# Fitting a minibinder to the helical face of a LysR-family regulator

The surface covered here belongs to a bacterial transcriptional regulator of the LysR family, and the sequence may represent just one domain. It is a largely hydrophobic patch formed by the exposed amino terminus and neighboring helices, with charged residues at its rim. The binder is a helical protein of 90 residues.

Target sequence: MLDMNLLPLFLAVAEEDNFRAAADRLGVTRSAVSQGMRRLEDAFGTTLVTRTTRSVRLTEAGERLREALSQPLSDIATALRSGSG

Starting binder: MKLSEFEEFELLFEELLEKMKKMSNKEIIDFLEEQLEYWKDFGNYSNVQWVKAFIKILKNGDDDKRESVIVVFAIYYALEFVELLFEENQ

A model of the two together, with the target as the first chain:
Amino acid sequence: MLDMNLLPLFLAVAEEDNFRAAADRLGVTRSAVSQGMRRLEDAFGTTLVTRTTRSVRLTEAGERLREALSQPLSDIATALRSGSG
Amino acid sequence: MKLSEFEEFELLFEELLEKMKKMSNKEIIDFLEEQLEYWKDFGNYSNVQWVKAFIKILKNGDDDKRESVIVVFAIYYALEFVELLFEENQ
Repeated sequence: MLDMNLLPLFLAVAEEDNFRAAADRLGVTRSAVSQGMRRLEDAFGTTLVTRTTRSVRLTEAGERLREALSQPLSDIATALRSGSG
Repeated sequence: MKLSEFEEFELLFEELLEKMKKMSNKEIIDFLEEQLEYWKDFGNYSNVQWVKAFIKILKNGDDDKRESVIVVFAIYYALEFVELLFEENQ
């Protein structure tokens, strides 16, 4: 069973273009980010990112997922903050 | 006409998205509550937190936030379903 927290993990990687920066933002290790990305890619049956020695780039599938998730995840985070305030 | 795992995900996501957009918030909340009971039995407690958040947002009645809940849940559900299908073919 997939963990829905993998979705914001992917978005952090996509937005930071760097596994270290994504890990810092999420408060986890770089290893945890790498494992989470592998788990998500296994579930989709395709790669979402390509890793170079200098950076992380999105594949076509990764770009589609980023486009689908970026606003909805931001909206959910905002609603939970505003709803409690 | 064999589709890749990702193509199957996209078809299921679009189908689920269209169905959920036609449901009332009450119908979606009832469906999510059924998933909570199912997941409590199988122990994915981070997903329980996510679904509780979705229900809270839907009860607040903001149409823009409703669509965002539908999108995120549809992505997760389609992905989980496709993974089960492709595991059974192993």

All structures and changes in binding described here come from computation, with no laboratory measurement. Each step edits the current lead, the best design so far, and is judged against it.

## The central patch and its rim

Step 1 combines F9A, N47T and A53V. According to the prediction, this variant binds less well than the starting design. Alanine at binder position 9 no longer reaches the target's Phe44. Thr47 keeps a hydrogen bond to the backbone of target Met4 but loses the one to Leu2, while Val53 rests on target Leu80 as alanine does. Either loss could explain the decline.

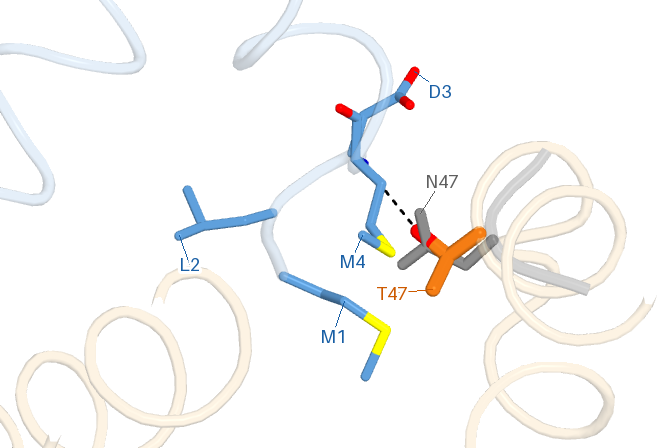
N47T beside target Met1, Leu2, Asp3 and Met4, with the old side chain in gray, the new one in orange and target residues in blue. Each close-up shows one of several predicted models, with close polar atoms joined by dashes; the description keeps to bonds found in a majority of the models.

Step 2 makes W39R, A53Y and E83N, and the variant is expected to keep the starting affinity. The binder's Arg39 and Tyr53 still lie against target Met1 and Leu80, respectively. Asn83 exchanges a salt bridge with the target's Arg39 for packing on Leu2, suggesting that this charge pair is dispensable. The starting design remains the lead.

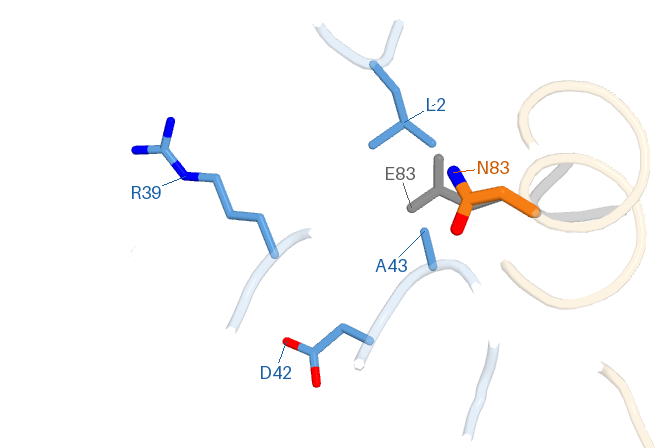
E83N with target Leu2, Arg39, Asp42 and Ala43.

Step 3 evaluates E5Q and D64R, and the computed call is favorable. In the binder's first helix, Gln5 gains a hydrogen bond to the backbone of target Ala43; its amide can donate where glutamate cannot. In the fourth helix, Arg64 replaces an aspartate that grazes the like-charged target Asp75, forming a salt bridge with it and packing on Gln71. Either could help, and both carry forward in the new lead.

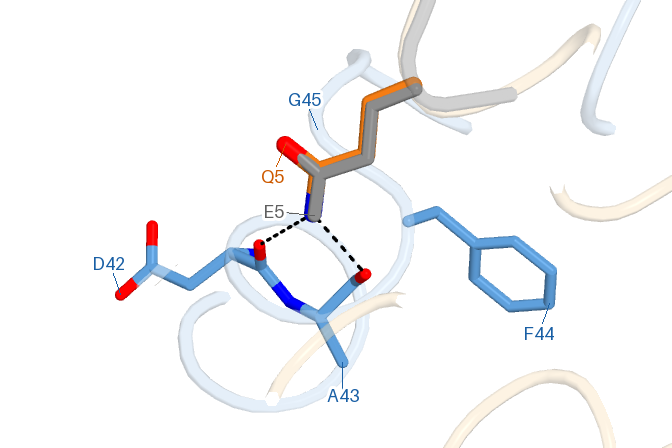
E5Q beside target Asp42, Ala43, Phe44 and Gly45.

Step 4 checks W39F, R64M and E83Q in silico, and it looks like a wash. Binder Phe39 packs on target Met4 in place of Met1, while Met64 and Gln83 give up the salt bridges to target Asp75 and Arg39. Unless the phenylalanine compensates, neither bridge seems essential.

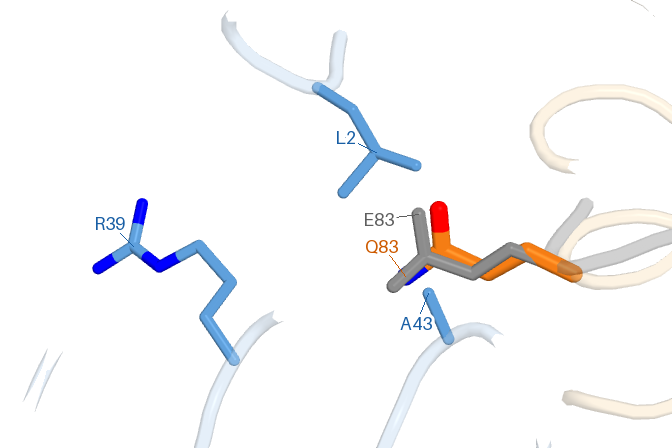
E83Q with target Leu2, Arg39 and Ala43.

## Polar contacts along the first and fourth helices

In step 5, predicted affinity after Q5Y, L79V and E80N is reduced. Binder Tyr5 still covers target Phe44 and Gly45 but lacks the hydrogen bond to Ala43. Val79 and Asn80 keep their partners, although the binder's Glu83 loses its salt bridge. Since that bridge appears expendable, the missing backbone bond is a likelier cause.

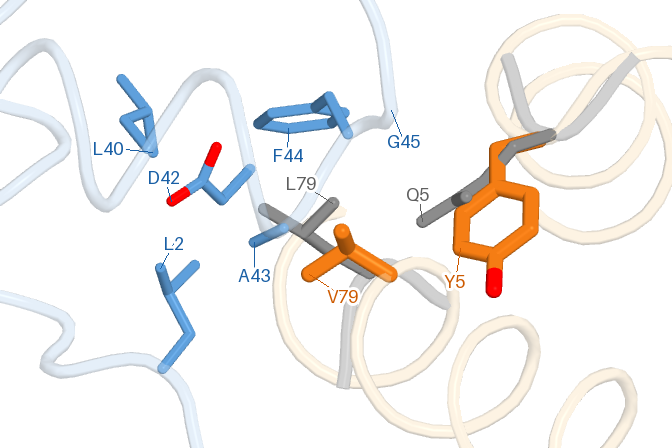
Q5Y and L79V near target Leu2, Leu40, Ala43, Phe44 and Gly45.

Step 6 introduces F42Y and S68N, and the model has this variant binding less well than the current lead. In the binder's second helix, Tyr42 loses phenylalanine's contact with target Met1. Asn68 still hydrogen-bonds to target Asp75 but no longer packs against it, and nearby contacts with Gln71 and Ala79 lapse. The larger side chain may fit poorly where serine sits close.

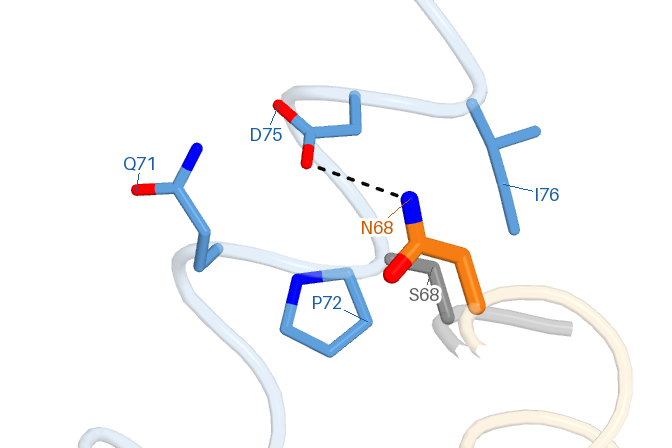
S68N among target Gln71, Pro72, Asp75 and Ile76.

Step 7 pairs Q5H with R64Y, and the variant is expected to lose affinity. Binder Tyr64 substitutes a hydrogen bond for the salt bridge to target Asp75, and His5 forgoes the backbone bond to target Ala43. Because methionine is tolerated at 64, suspicion again falls on position 5, though neither edit is isolated.

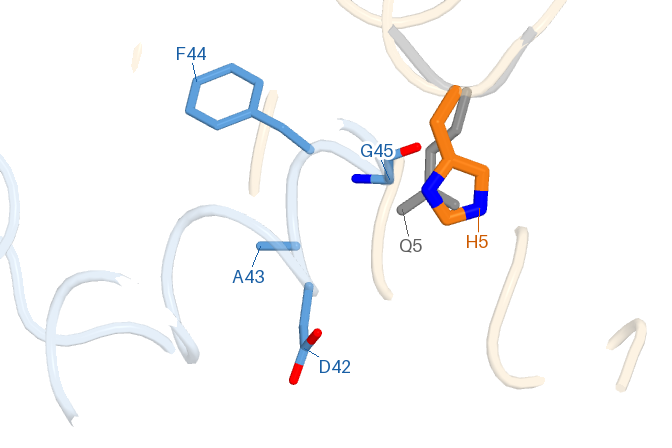
Q5H beside target Asp42, Ala43, Phe44 and Gly45.

For K52R and E83Q in step 8, the computed call is neutral. Binder position 52 has no lasting target contact with either side chain, and Gln83 packs on target Leu2 and Ala43. This is the clearest sign that the salt bridge to target Arg39 adds little.

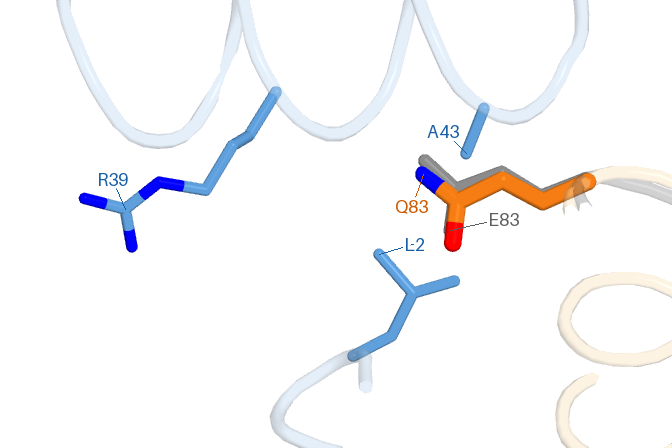
E83Q alongside target Leu2, Arg39 and Ala43.

## Around the target's Leu2 and Phe44

Step 9 checks R64I, L79Y and E83Y in silico, and it looks like a major downgrade. Binder Tyr79 reaches further, to target Leu7 and Leu40, and Tyr83 spreads over Leu2, Asp42 and Ala43. Both rim salt bridges disappear, but step 4 tolerates that. The contacts alone do not explain the drop; two bulky rings may crowd the site, or a hydroxyl may be buried without a partner.

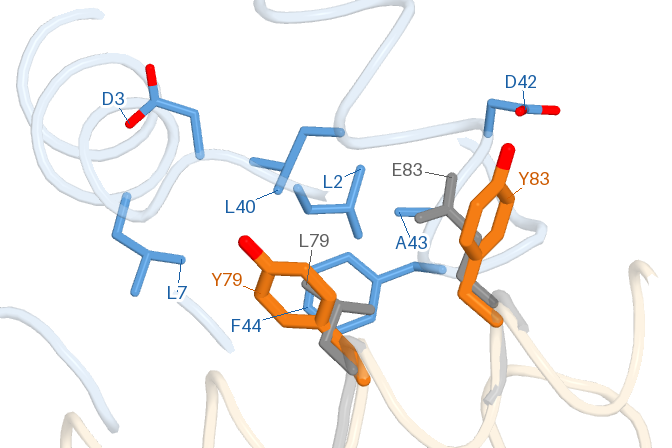
L79Y and E83Y against target Leu2, Leu7, Leu40, Asp42, Ala43 and Phe44.

In step 10, modelled affinity after E10L, V51G and L79M is essentially unchanged. Binder Leu10 packs on the target's Arg64 in place of a salt bridge, and Gly51 gives up a marginal contact with target Met4. Met79 also reaches target Leu7 and Leu40, which suggests that a flexible, nonpolar chain fits there more readily than tyrosine. The current lead stands.

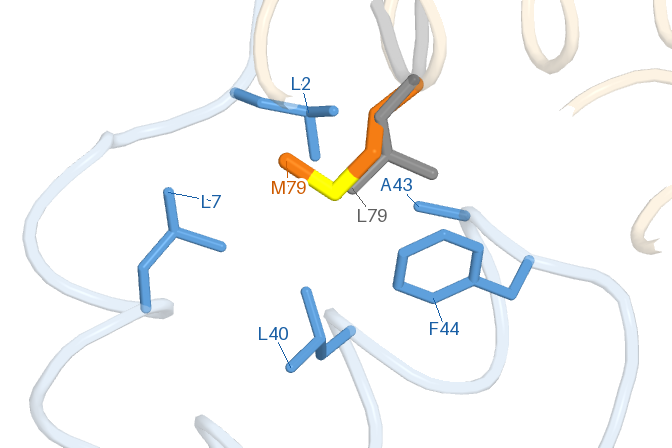
L79M among target Leu2, Leu7, Leu40, Ala43 and Phe44.

Step 11 makes F9D and E80A, and the prediction is much weaker binding. Binder Asp9 puts a charge beside the nonpolar ring of target Phe44 and scarcely contacts it. Ala80 loses both the packing on target Met1 and the hydrogen bond to the Leu2 backbone, and the binder's Glu83 disengages too. Both edits plausibly contribute.

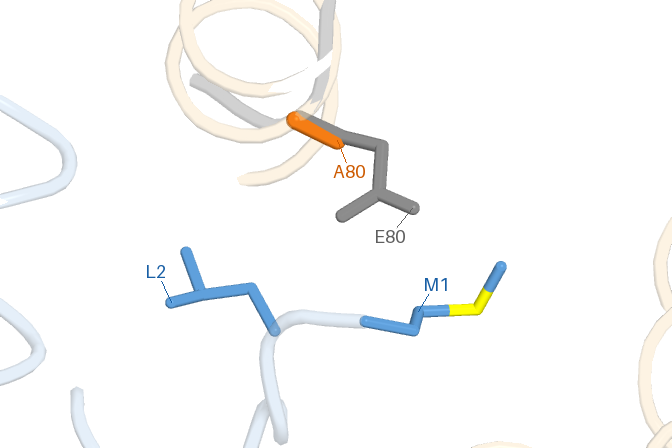
E80A beside target Met1 and Leu2.

With F6Y, W39F and I57V in step 12, the variant is expected to gain affinity. Binder Tyr6 keeps the backbone bond to target Phe44 and the packing on Phe44, Thr46 and Ala61, while adding a hydrogen bond to the target's Arg64. Phe39 touches both Met1 and Met4 of the target, and the shorter Val57 withdraws from Ile76. The added hydroxyl is an appealing explanation, but it is not tested alone. All three edits enter the current lead.

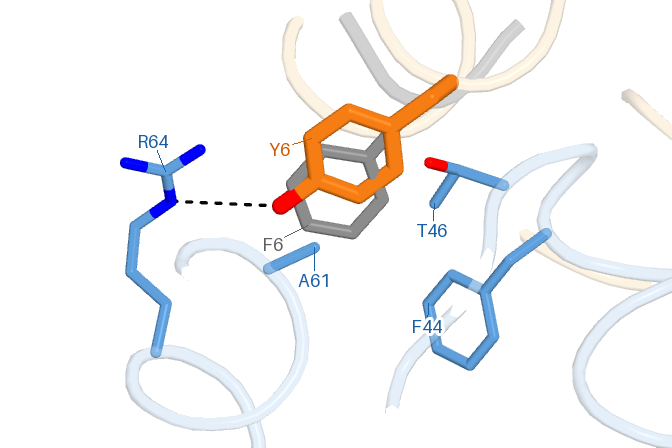
F6Y with target Phe44, Thr46, Ala61 and Arg64.

## The amino terminus and the flanking helices

Step 13 evaluates N44A and S46N, and the predicted effect is neutral. Ala44, in a binder loop, only brushes target Met1. Asn46 preserves serine's hydrogen bond to target Asp3 and adds packing on Asp3 and Asn5, so either small polar residue seems to serve.

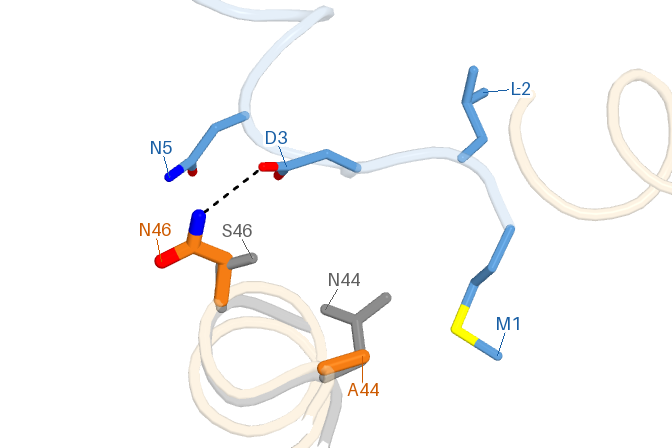
S46N and N44A near target Met1, Leu2, Asp3 and Asn5.

Step 14 checks Q5F, S68V and Y76F in silico, and it looks like a severe downgrade. The model cannot place this binder reliably, so its new contacts are unknown. Each edit removes a polar group that the current lead uses: Gln5 bonds to the backbone of target Asp42 and Ala43, Ser68 to Asp75, and Tyr76 to the Leu2 backbone. Losing them together may leave too little to orient the binder.

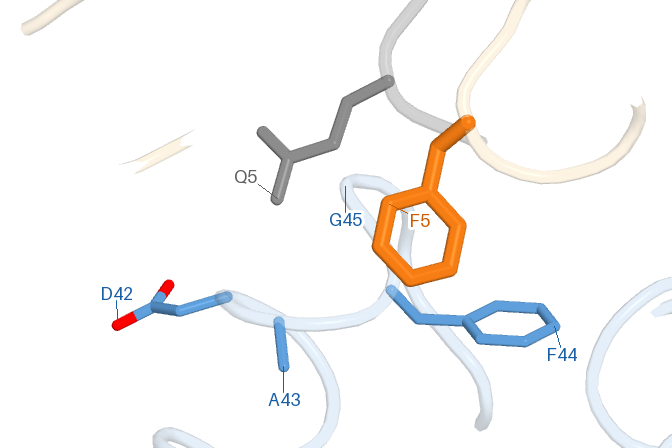
Q5F with target Asp42, Ala43, Phe44 and Gly45.

In step 15, computed affinity after F9Y and Y38F is about the same. Binder Tyr9 still packs on target Phe44, and Phe38 on target Met1. The rings appear to matter more than the hydroxyls.

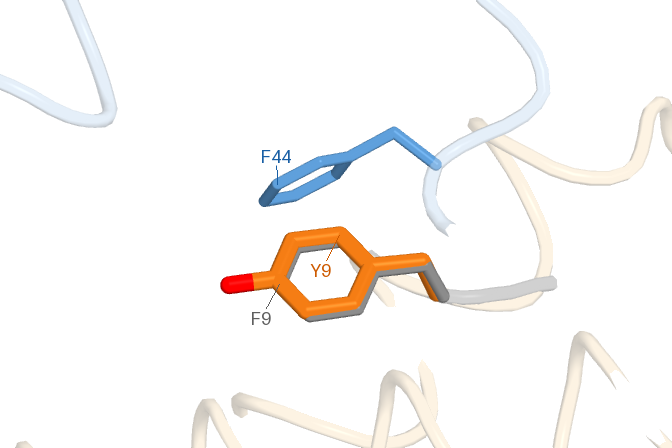
F9Y against target Phe44.

Step 16 introduces W50N and L79A, and the prediction does not separate this variant from the current lead. In the binder's third helix, Asn50 retains the hydrogen bond to target Asn5 and packing on Met4, but leaves Pro8, Leu73 and Ile76. Ala79 touches only target Phe44. Small gains nearby may compensate, but the contacts do not fully explain this tolerance.

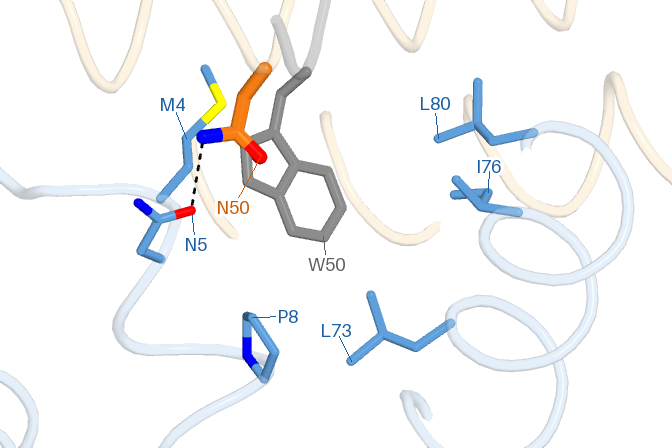
W50N with target Met4, Asn5, Pro8, Leu73 and Ile76.

Step 17 combines F42E, S46N and Y76F, and the variant is expected to hold the current lead's affinity. Binder Glu42 largely lets go of target Met1, and Asn46 again bonds to Asp3. Phe76 packs on target Leu2 and Met4 without the backbone bond. This points toward the edits at binder positions 5 and 68 in step 14, and toward S68N in step 6.

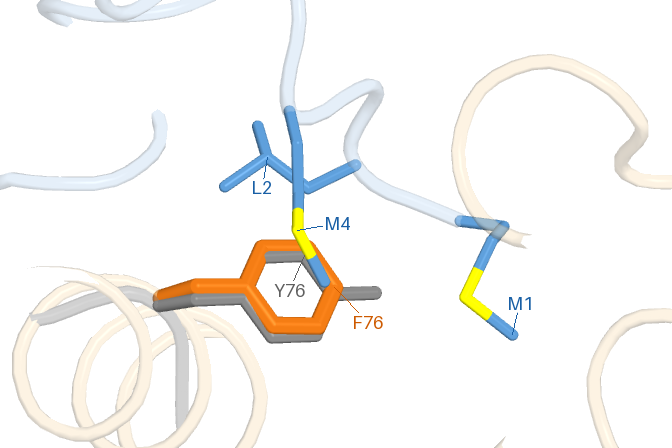
Y76F beside target Met1, Leu2 and Met4.

## What the surface favors

The best design overall comes from step 12 and carries E5Q, F6Y, W39F, I57V and D64R. It is predicted to bind better than the start, with a confidently modelled interface.

Final binder: MKLSQYEEFELLFEELLEKMKKMSNKEIIDFLEEQLEYFKDFGNYSNVQWVKAFIKVLKNGDDRKRESVIVVFAIYYALEFVELLFEENQ

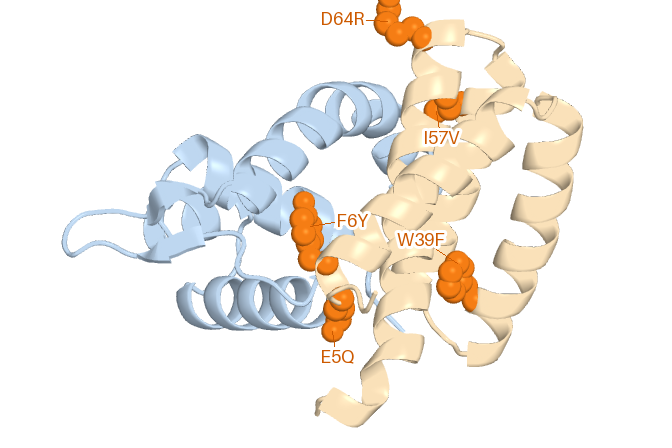
The final complex, with the target in pale blue, the binder in pale orange and side chains that differ from the start as orange spheres.

The predictions favor a hydrophobic interface framed by well-placed hydrogen bonds, though grouped edits leave individual contributions uncertain. Near the target's Phe44, they favor glutamine at binder position 5 to bond with the backbone, tyrosine at 6 to reach the target's Arg64, and an aromatic ring at 9. At the target's amino terminus, they favor keeping binder Asn47 and Glu80 as backbone partners, a small polar residue at 46 and a ring at 76. Facing target Asp75, they favor serine at 68 and arginine at 64, where methionine also passes.

Binder position 79 accepts nonpolar residues from alanine to methionine, position 50 accepts asparagine, and the rim salt bridges appear optional. The predictions argue against rings at 5, alanine or aspartate at 9, larger residues at 68, alanine at 80, and paired tyrosines at 79 and 83.